# Mutating a minibinder against translation machinery-associated protein 22

The target is translation machinery-associated protein 22 from Rhizopus, possibly just one domain of it.

Target sequence: MVKDKSAKLEAKLEREIKKKMASRVIIKRNERNKRKCVTSIYGLDIFGVDLKKAAKMFANRFACGSSVAKNNQGQDEIVVQGDFSDELYQLILSNWPNVPEENIDKIEEKKKKKSES

Starting binder sequence: SIIIKEYIEKINRMISMVKEIIIQFKLNPELTQGEKDSYIKTHKGLVKTSDELAEIFAKNGMFKDKELMKQYFRLELYLKLAQEVIDEDARNQ

A model of the two together, with the target as the first chain:
Amino acid sequence: MVKDKSAKLEAKLEREIKKKMASRVIIKRNERNKRKCVTSIYGLDIFGVDLKKAAKMFANRFACGSSVAKNNQGQDEIVVQGDFSDELYQLILSNWPNVPEENIDKIEEKKKKKSES
Amino acid sequence: SIIIKEYIEKINRMISMVKEIIIQFKLNPELTQGEKDSYIKTHKGLVKTSDELAEIFAKNGMFKDKELMKQYFRLELYLKLAQEVIDEDARNQ
Repeated sequence: MVKDKSAKLEAKLEREIKKKMASRVIIKRNERNKRKCVTSIYGLDIFGVDLKKAAKMFANRFACGSSVAKNNQGQDEIVVQGDFSDELYQLILSNWPNVPEENIDKIEEKKKKKSES
Repeated sequence: SIIIKEYIEKINRMISMVKEIIIQFKLNPELTQGEKDSYIKTHKGLVKTSDELAEIFAKNGMFKDKELMKQYFRLELYLKLAQEVIDEDARNQ
């Protein structure tokens, strides 16, 4: 009855929370060409981080371009001009203790050149 | 340690209280405004306590404990969800 509806809702909430806890902060190093690299951070907003404030902090800390942009899936991410994967990892841990270290991944993405057949 | 376990138990009690707030706002259509105000006050107090706990944990290096960090993060997610539910209810008035 009411107890049954409450139990169903609680199970749904736990499932949603478990899904969010498994969410990843992905620090992705993207090599644009042989001399240029950008570092993107996806998923910080899932952990309650204000992306515009974070981007400003990164820009000031690294003296570089840093802005919020949309990825190909229309999802917000922070794009930092430069190769800052390790520095961003440490800055996130020090500034947002609610982002678990185990949920942060550092990855490298290399895109195939379009000149290949 | 015993201190870490005590904080985890406190966090779990706070999560139970937050769950009750969410359940009441979503499942009780006869919730009076006085009852809503009481739940909103409770939620605000839980947010304040959560912020105080985070400050304690950060200052004392306690976030190195994986289970404490996990339960604190779980609490933050529930508090955020409850705020969304409260805000949605306010917009529908």

All structures and outcomes here are computed, not measured.

## Trial 1

With Ile23Met and Lys70Leu in the binder, is binding to the target tightened or loosened?

Prediction: Seemingly neither. Position 23, in helix 1, goes from grazing target Ser6 and Leu9 to making no lasting contact. In helix 3, Leu70 rests against target Met21 as the lysine did. The pose shifts, bringing binder helix 2 against target Pro97 and Asn98 while helix 1 loses contacts with Glu10, Leu13 and Glu14, so gains and losses may cancel. The starting design remains the running best.

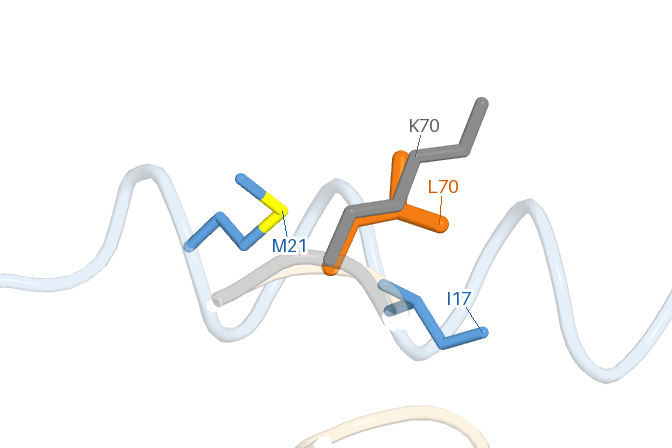
Lys70Leu near target Ile17 and Met21, with the old binder laid onto the new pose (old side chain gray, new one orange, target residues blue). Here and below, any dashes link polar atoms that lie close in one sampled model; the text follows the consensus of the predictions, so the two can differ.

## Trial 2

Do Ala54Tyr and Met69Arg strengthen the binding of the binder to the target?

Prediction: Yes, greatly. Ala54, in helix 2, has no stable contact, whereas tyrosine reaches target Asn98, lying against it and forming a hydrogen bond. In helix 3, Arg69 keeps methionine's contact with target Pro100, trades Pro97 for Asn98 and adds a salt bridge to Glu102. Both long, polar-tipped side chains seem suited to this target loop and its acidic neighbor, though their contributions cannot be separated here. Both are carried forward.

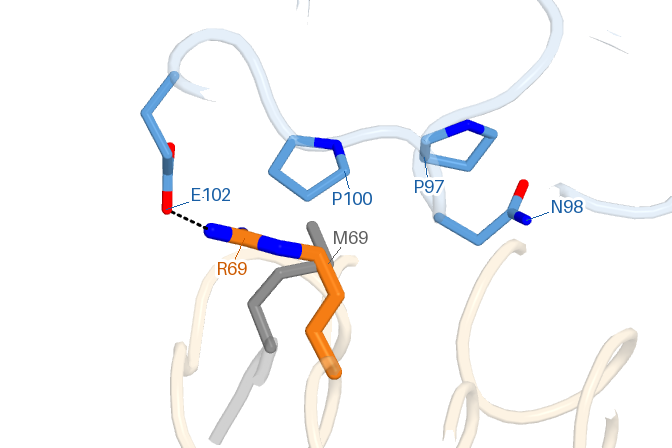
Met69Arg with target Pro97, Asn98, Pro100 and Glu102.

## Trial 3

Is it correct to say that the Tyr54Val, Lys66Arg variant outperforms the running best in binding the target?

Prediction: Incorrect; it underperforms by a wide margin. Valine is short and has no hydroxyl, and both the packing and the hydrogen bond with target Asn98 disappear. Arg66, in helix 3, turns lysine's faint contact with target Glu102 into a salt bridge, which apparently cannot make up the loss. Neither mutation is kept.

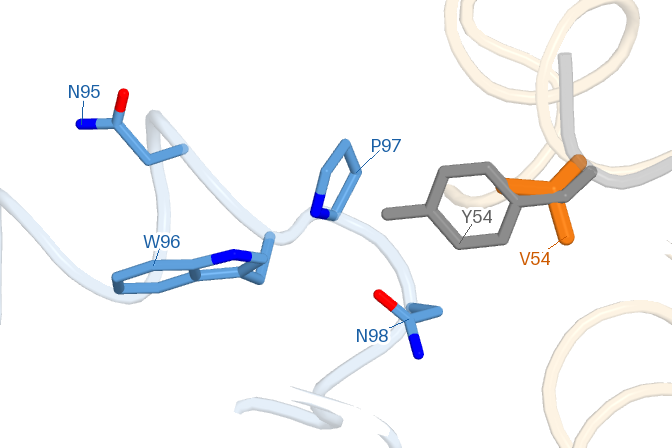
Tyr54Val beside target Asn95, Trp96, Pro97 and Asn98.

## Trial 4

Is the Ile23Thr, Phe73Leu variant expected to improve on the running best?

Prediction: No, they are roughly equal. Thr23 skims target Ser6 and Leu9 just as isoleucine does. In helix 3, Leu73 retains phenylalanine's contacts with target Met21 and Phe47 but gives up Ile46, while binder Tyr78 picks up target Leu13. A smaller hydrophobic side chain seems adequate at 73. The running best is unchanged.

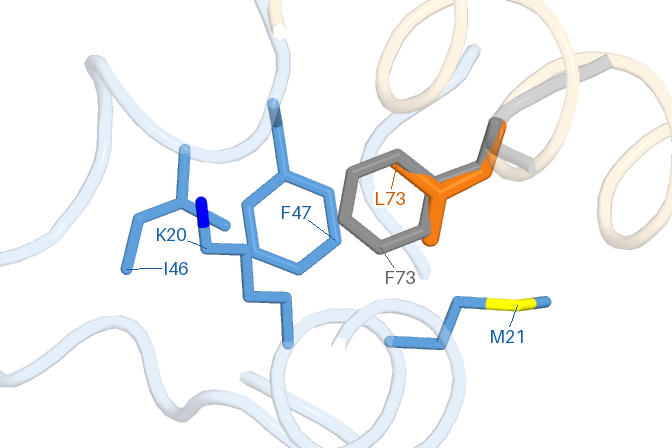
Phe73Leu with target Lys20, Met21, Ile46 and Phe47.

## Trial 5

Does the Phe73Leu, Leu77Phe variant bind the target less or more avidly than the running best?

Prediction: More avidly. Phe77, a helical turn beyond 73, keeps leucine's contacts with target Ile17, Lys20 and Met21 and extends to Ile46 and Phe47. Leu73 again lets go of Ile46, and now touches Pro100. Since Phe73Leu brings no gain in trial 4, the larger ring at 77 probably drives the improvement by covering more hydrophobic surface, perhaps using room that Leu73 frees. Both mutations join the running best.

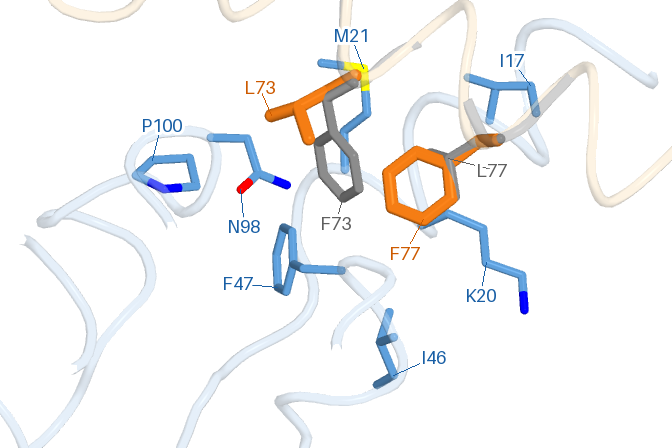
Leu77Phe and Phe73Leu with target Ile17, Lys20, Met21, Ile46, Phe47, Asn98 and Pro100.

## Trial 6

What is the expected affinity change for the Phe63Tyr, Lys70Glu variant?

Prediction: A decrease. In the binder loop before helix 3, Tyr63 lies against target Pro97 and Asn98 as phenylalanine does. Glu70 still touches target Met21 but places a negative charge near Glu102. Repulsion is a plausible cause, although a cost from the added hydroxyl at 63 cannot be excluded. Both mutations are dropped.

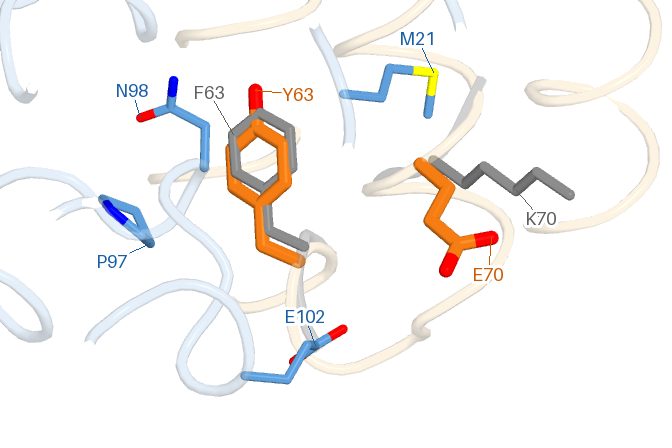
Phe63Tyr and Lys70Glu with target Met21, Pro97, Asn98 and Glu102.

## Trial 7

With Leu27His and Phe77Tyr, is binding to the target tightened or loosened?

Prediction: Loosened greatly, by the look of it. The variant cannot be placed on the target reliably, so its contacts are unknown. In the running best, Leu27 of helix 1 sits against target Lys5, Ser6 and Leu9, and Phe77 covers the hydrophobic patch around Met21. Both mutations put polar groups where nonpolar ones fit, and either could be responsible. Neither is kept.

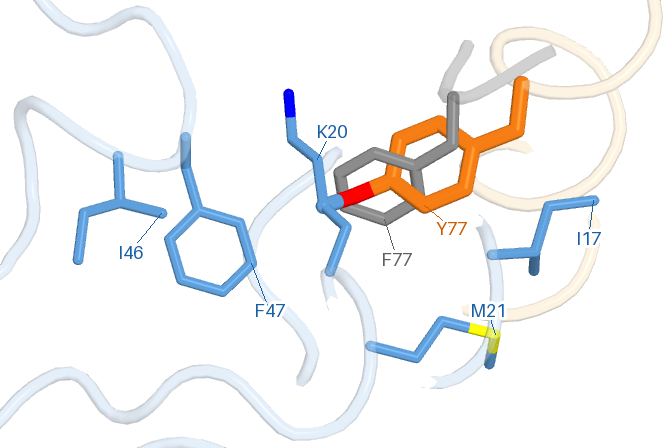
Phe77Tyr with target Ile17, Lys20, Met21, Ile46 and Phe47.

## Trial 8

Do Glu6Arg and Arg69Gln strengthen binding to the target?

Prediction: No, binding stays about the same. Position 6, in helix 1, has no persistent target contact with either charge. Gln69 loses arginine's contact with target Asn98 and its salt bridge to Glu102, but stays against Pro100 and hydrogen-bonds to the Pro97 backbone. Binder Lys66 now pairs with Glu102, and binder Glu76 hydrogen-bonds to Asn98, which may compensate. The running best stands.

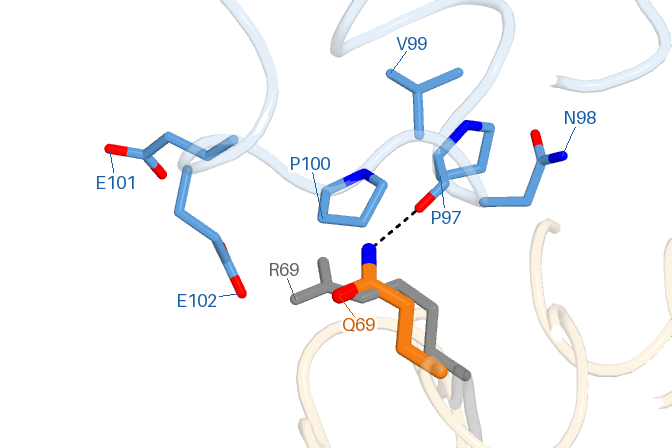
Arg69Gln beside the target stretch from Pro97 to Glu102.

## Trial 9

Is it correct to say that the Leu27Asp, Lys70Met variant outperforms the running best?

Prediction: Incorrect; it underperforms. Asp27 still touches target Leu9 but loses leucine's contacts with Lys5 and Ser6. Met70 preserves the contact with target Met21. The likelier cause is therefore position 27, where a short, charged side chain covers less of the target helix. Both mutations are set aside.

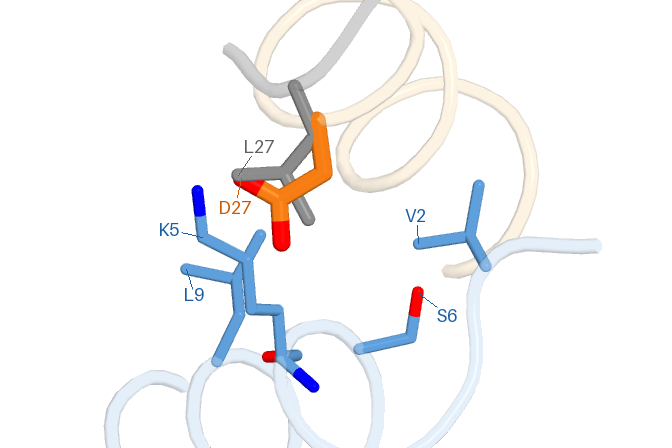
Leu27Asp with target Val2, Lys5, Ser6 and Leu9.

## Trial 10

Is the Phe63Gly, Leu81Gln variant expected to improve on the running best?

Prediction: No, it is a large step backward. Glycine removes the ring that rests on target Pro97 and Asn98, and binder Tyr54 and Arg69 lose hold of Asn98 too. This suggests that Phe63 supports its neighbors, or that glycine makes the binder loop too flexible. Position 81, in helix 3, only brushes the target near Leu13 as either leucine or glutamine. Neither mutation is kept.

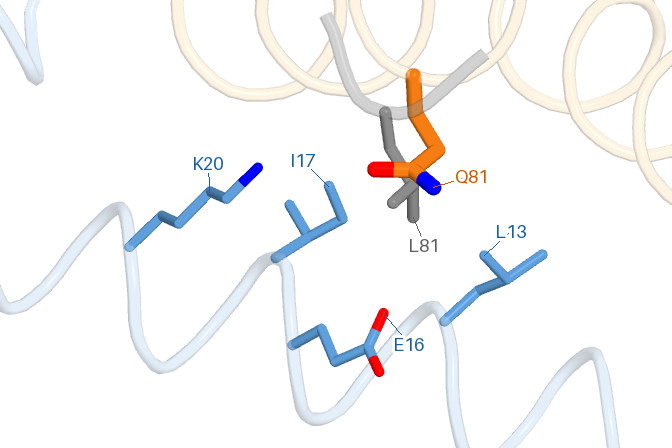
Leu81Gln with target Leu13, Glu16, Ile17 and Lys20.

## Trial 11

Does the Tyr54Leu, Tyr78Lys variant bind the target less or more avidly than the running best?

Prediction: Much less avidly. Leu54 touches target Asn98 but cannot supply tyrosine's hydrogen bond. In helix 3, Tyr78 lies across target Leu13, Glu14 and Ile17 and hydrogen-bonds to Glu14. Lysine keeps Ile17 and forms a salt bridge to Glu14, but binder Lys19 loses its own bridge to that residue. The new charge thus seems to replace an existing pairing at the price of aromatic packing. Both tyrosines stay.

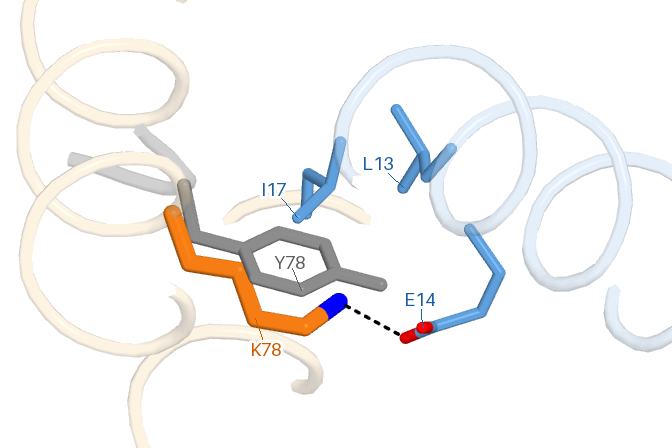
Tyr78Lys with target Leu13, Glu14 and Ile17.

## Trial 12

What is the expected affinity change for the Phe63Ile, Leu81Lys variant?

Prediction: A decrease. Ile63 reaches target Pro97 but not Asn98, and binder Tyr54 loses its hydrogen bond to Asn98. Lys81 improves on leucine's glancing contacts, settling against target Leu13 and forming a salt bridge with Glu16, though binder Arg74 and Tyr78 lose some packing nearby. As in trial 10, removing the ring at 63 appears to unsettle the contacts around Asn98. The running best is unchanged.

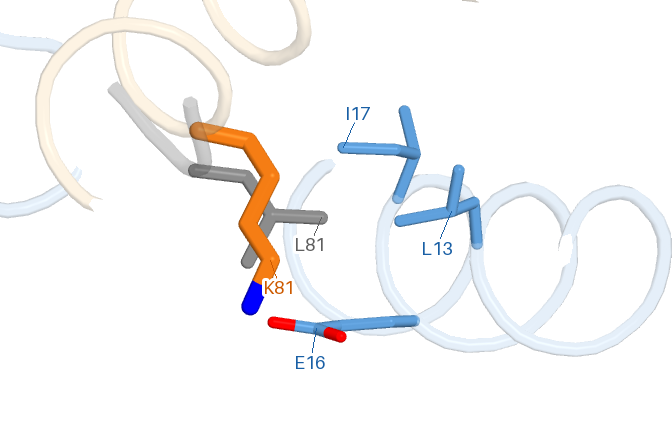
Leu81Lys with target Leu13, Glu16 and Ile17.

## Trial 13

With Phe63Leu and Tyr78Leu, is binding to the target tightened or loosened?

Prediction: Loosened, by the look of it. Leu63 maintains contact with target Pro97 and Asn98. Leu78 keeps only target Ile17, losing tyrosine's packing on Leu13 and Glu14 along with the hydrogen bond, and binder Phe77 slips off Ile17. The visible losses point to position 78, where tyrosine offers both a broad face and a polar tip, though Leu63 may contribute. Neither mutation is kept.

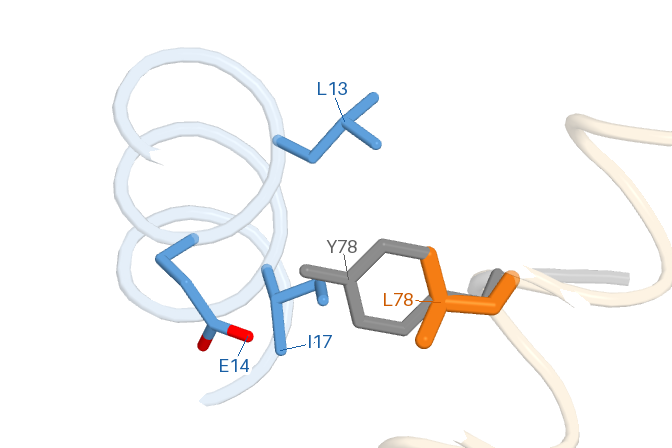
Tyr78Leu with target Leu13, Glu14 and Ile17.

## Trial 14

Do Tyr54Asn and Lys80Glu strengthen binding to the target?

Prediction: No, binding gets far weaker. Asparagine can form hydrogen bonds, but at 54 it seems too short to reach target Asn98 and holds no contact. In helix 3, Lys80 donates a hydrogen bond to the backbone of target Ile46. Glutamate cannot do so and merely grazes target Lys20. Either loss could matter, and both mutations are dropped.

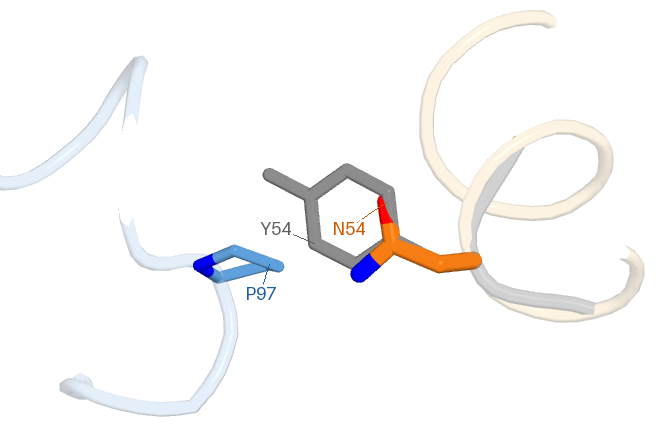
Tyr54Asn near target Pro97, with the old binder laid onto the new pose.

## Trial 15

Is it correct to say that the Tyr54Pro, Phe77Ile variant outperforms the running best?

Prediction: Incorrect; it falls far short. Proline loses tyrosine's contacts with target Asn98 and may distort helix 2, while binder Arg69 comes away from Asn98 and Pro100. Ile77 touches target Ile17, Lys20 and Met21 but, like the original leucine, does not reach Ile46 or Phe47. Both sites appear to need the reach of an aromatic ring. The running best stands.

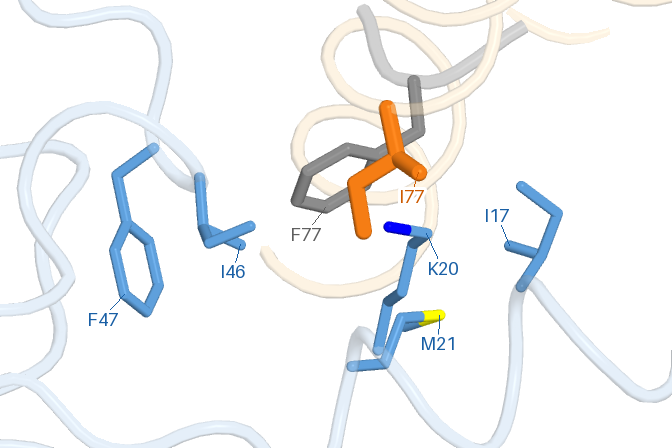
Phe77Ile with target Ile17, Lys20, Met21, Ile46 and Phe47.

## Trial 16

Is the Ala58Lys, Glu76Phe variant expected to improve on the running best?

Prediction: Yes, it is an improvement. Ala58, in helix 2, hardly meets target Pro97, whereas lysine lies along it and hydrogen-bonds to the Asn95 backbone. Glu76, in helix 3, has no lasting contact in the running best, whereas phenylalanine settles against target Phe47 and Gly48. The ring plausibly extends the hydrophobic contact made by binder Leu73 and Phe77, though either mutation could account for the gain. Both are carried forward.

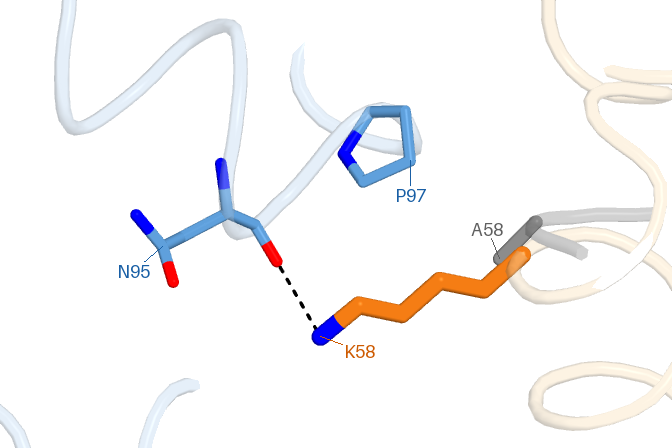
Ala58Lys with target Asn95 and Pro97.

## Trial 17

Does the Arg69Lys, Lys70Arg variant bind the target less or more avidly than the running best?

Prediction: About equally avidly. Arg69 touches target Asn98 and Pro100 and, in this design, forms salt bridges with Glu101 and Glu102. Lysine exchanges these for a hydrogen bond to the Pro97 backbone. Arg70 makes only slight contact with target Met21, less than lysine does. The contacts do not explain the even result, but it agrees with trial 8 that arginine at 69 is replaceable. Neither mutation is kept.

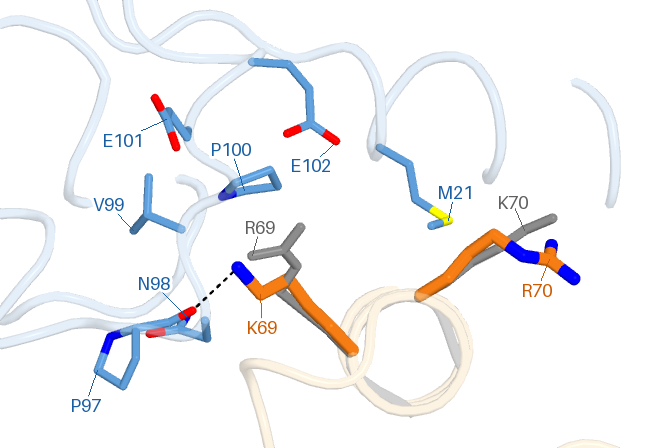
Arg69Lys and Lys70Arg with target Met21 and the stretch from Pro97 to Glu102.

## Trial 18

What is the expected affinity change for the Glu6Arg, Lys58Ile variant?

Prediction: None to speak of. Position 6 again makes no stable contact. Ile58 keeps lysine's packing against target Pro97 but cannot hydrogen-bond to the Asn95 backbone. That bond therefore seems dispensable, so the gain in trial 16 more likely comes from covering Pro97, from Phe76, or from both. The running best is unchanged.

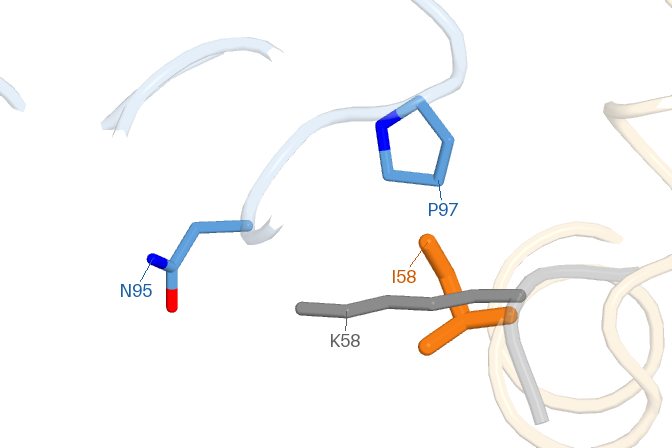
Lys58Ile with target Asn95 and Pro97.

## The final design

The best design overall comes from trial 16 and carries Ala54Tyr, Ala58Lys, Met69Arg, Phe73Leu, Glu76Phe and Leu77Phe. It is predicted to bind far better than the starting design, and its interface is modelled with confidence.

Final binder sequence: SIIIKEYIEKINRMISMVKEIIIQFKLNPELTQGEKDSYIKTHKGLVKTSDELYEIFKKNGMFKDKELRKQYLRLFFYLKLAQEVIDEDARNQ

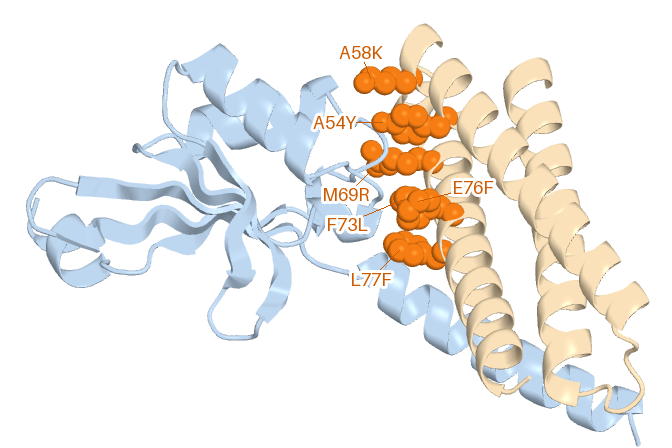
The final complex, with the target pale blue, the binder pale orange and the side chains that differ from the start as orange spheres.

## What this target wants from a binder

Because the mutations come in pairs, preferences at individual positions are inferences. On the target patch formed by Ile17, Met21, Ile46 and Phe47, the predictions favor hydrophobic side chains from binder helix 3: phenylalanine at 77, leucine at 73 and probably phenylalanine at 76.

At the target loop around Pro97 and Asn98, they favor tyrosine at binder position 54, which combines reach with a hydrogen bond, and phenylalanine at 63. Every variant replacing either one is predicted to bind worse. There is more freedom at 69, where arginine, glutamine and lysine fare alike, and at 58, where lysine or isoleucine can cover Pro97.

Along the target helix from Lys5 to Glu14, they favor keeping binder Leu27 against Leu9 and binder Tyr78 against Leu13, Glu14 and Ile17. Binder Lys19 and Arg74 supply positive charge to target Glu14, though neither is varied. Binder positions 6 and 23 seem to matter little.

The predictions disfavor shrinking the aromatic residues at binder positions 54, 63, 77 and 78, and probably also polar groups at 27 or 77 and negative charge at 70 or 80. No variant that gains a salt bridge while giving up one of those aromatic rings is predicted to come out ahead.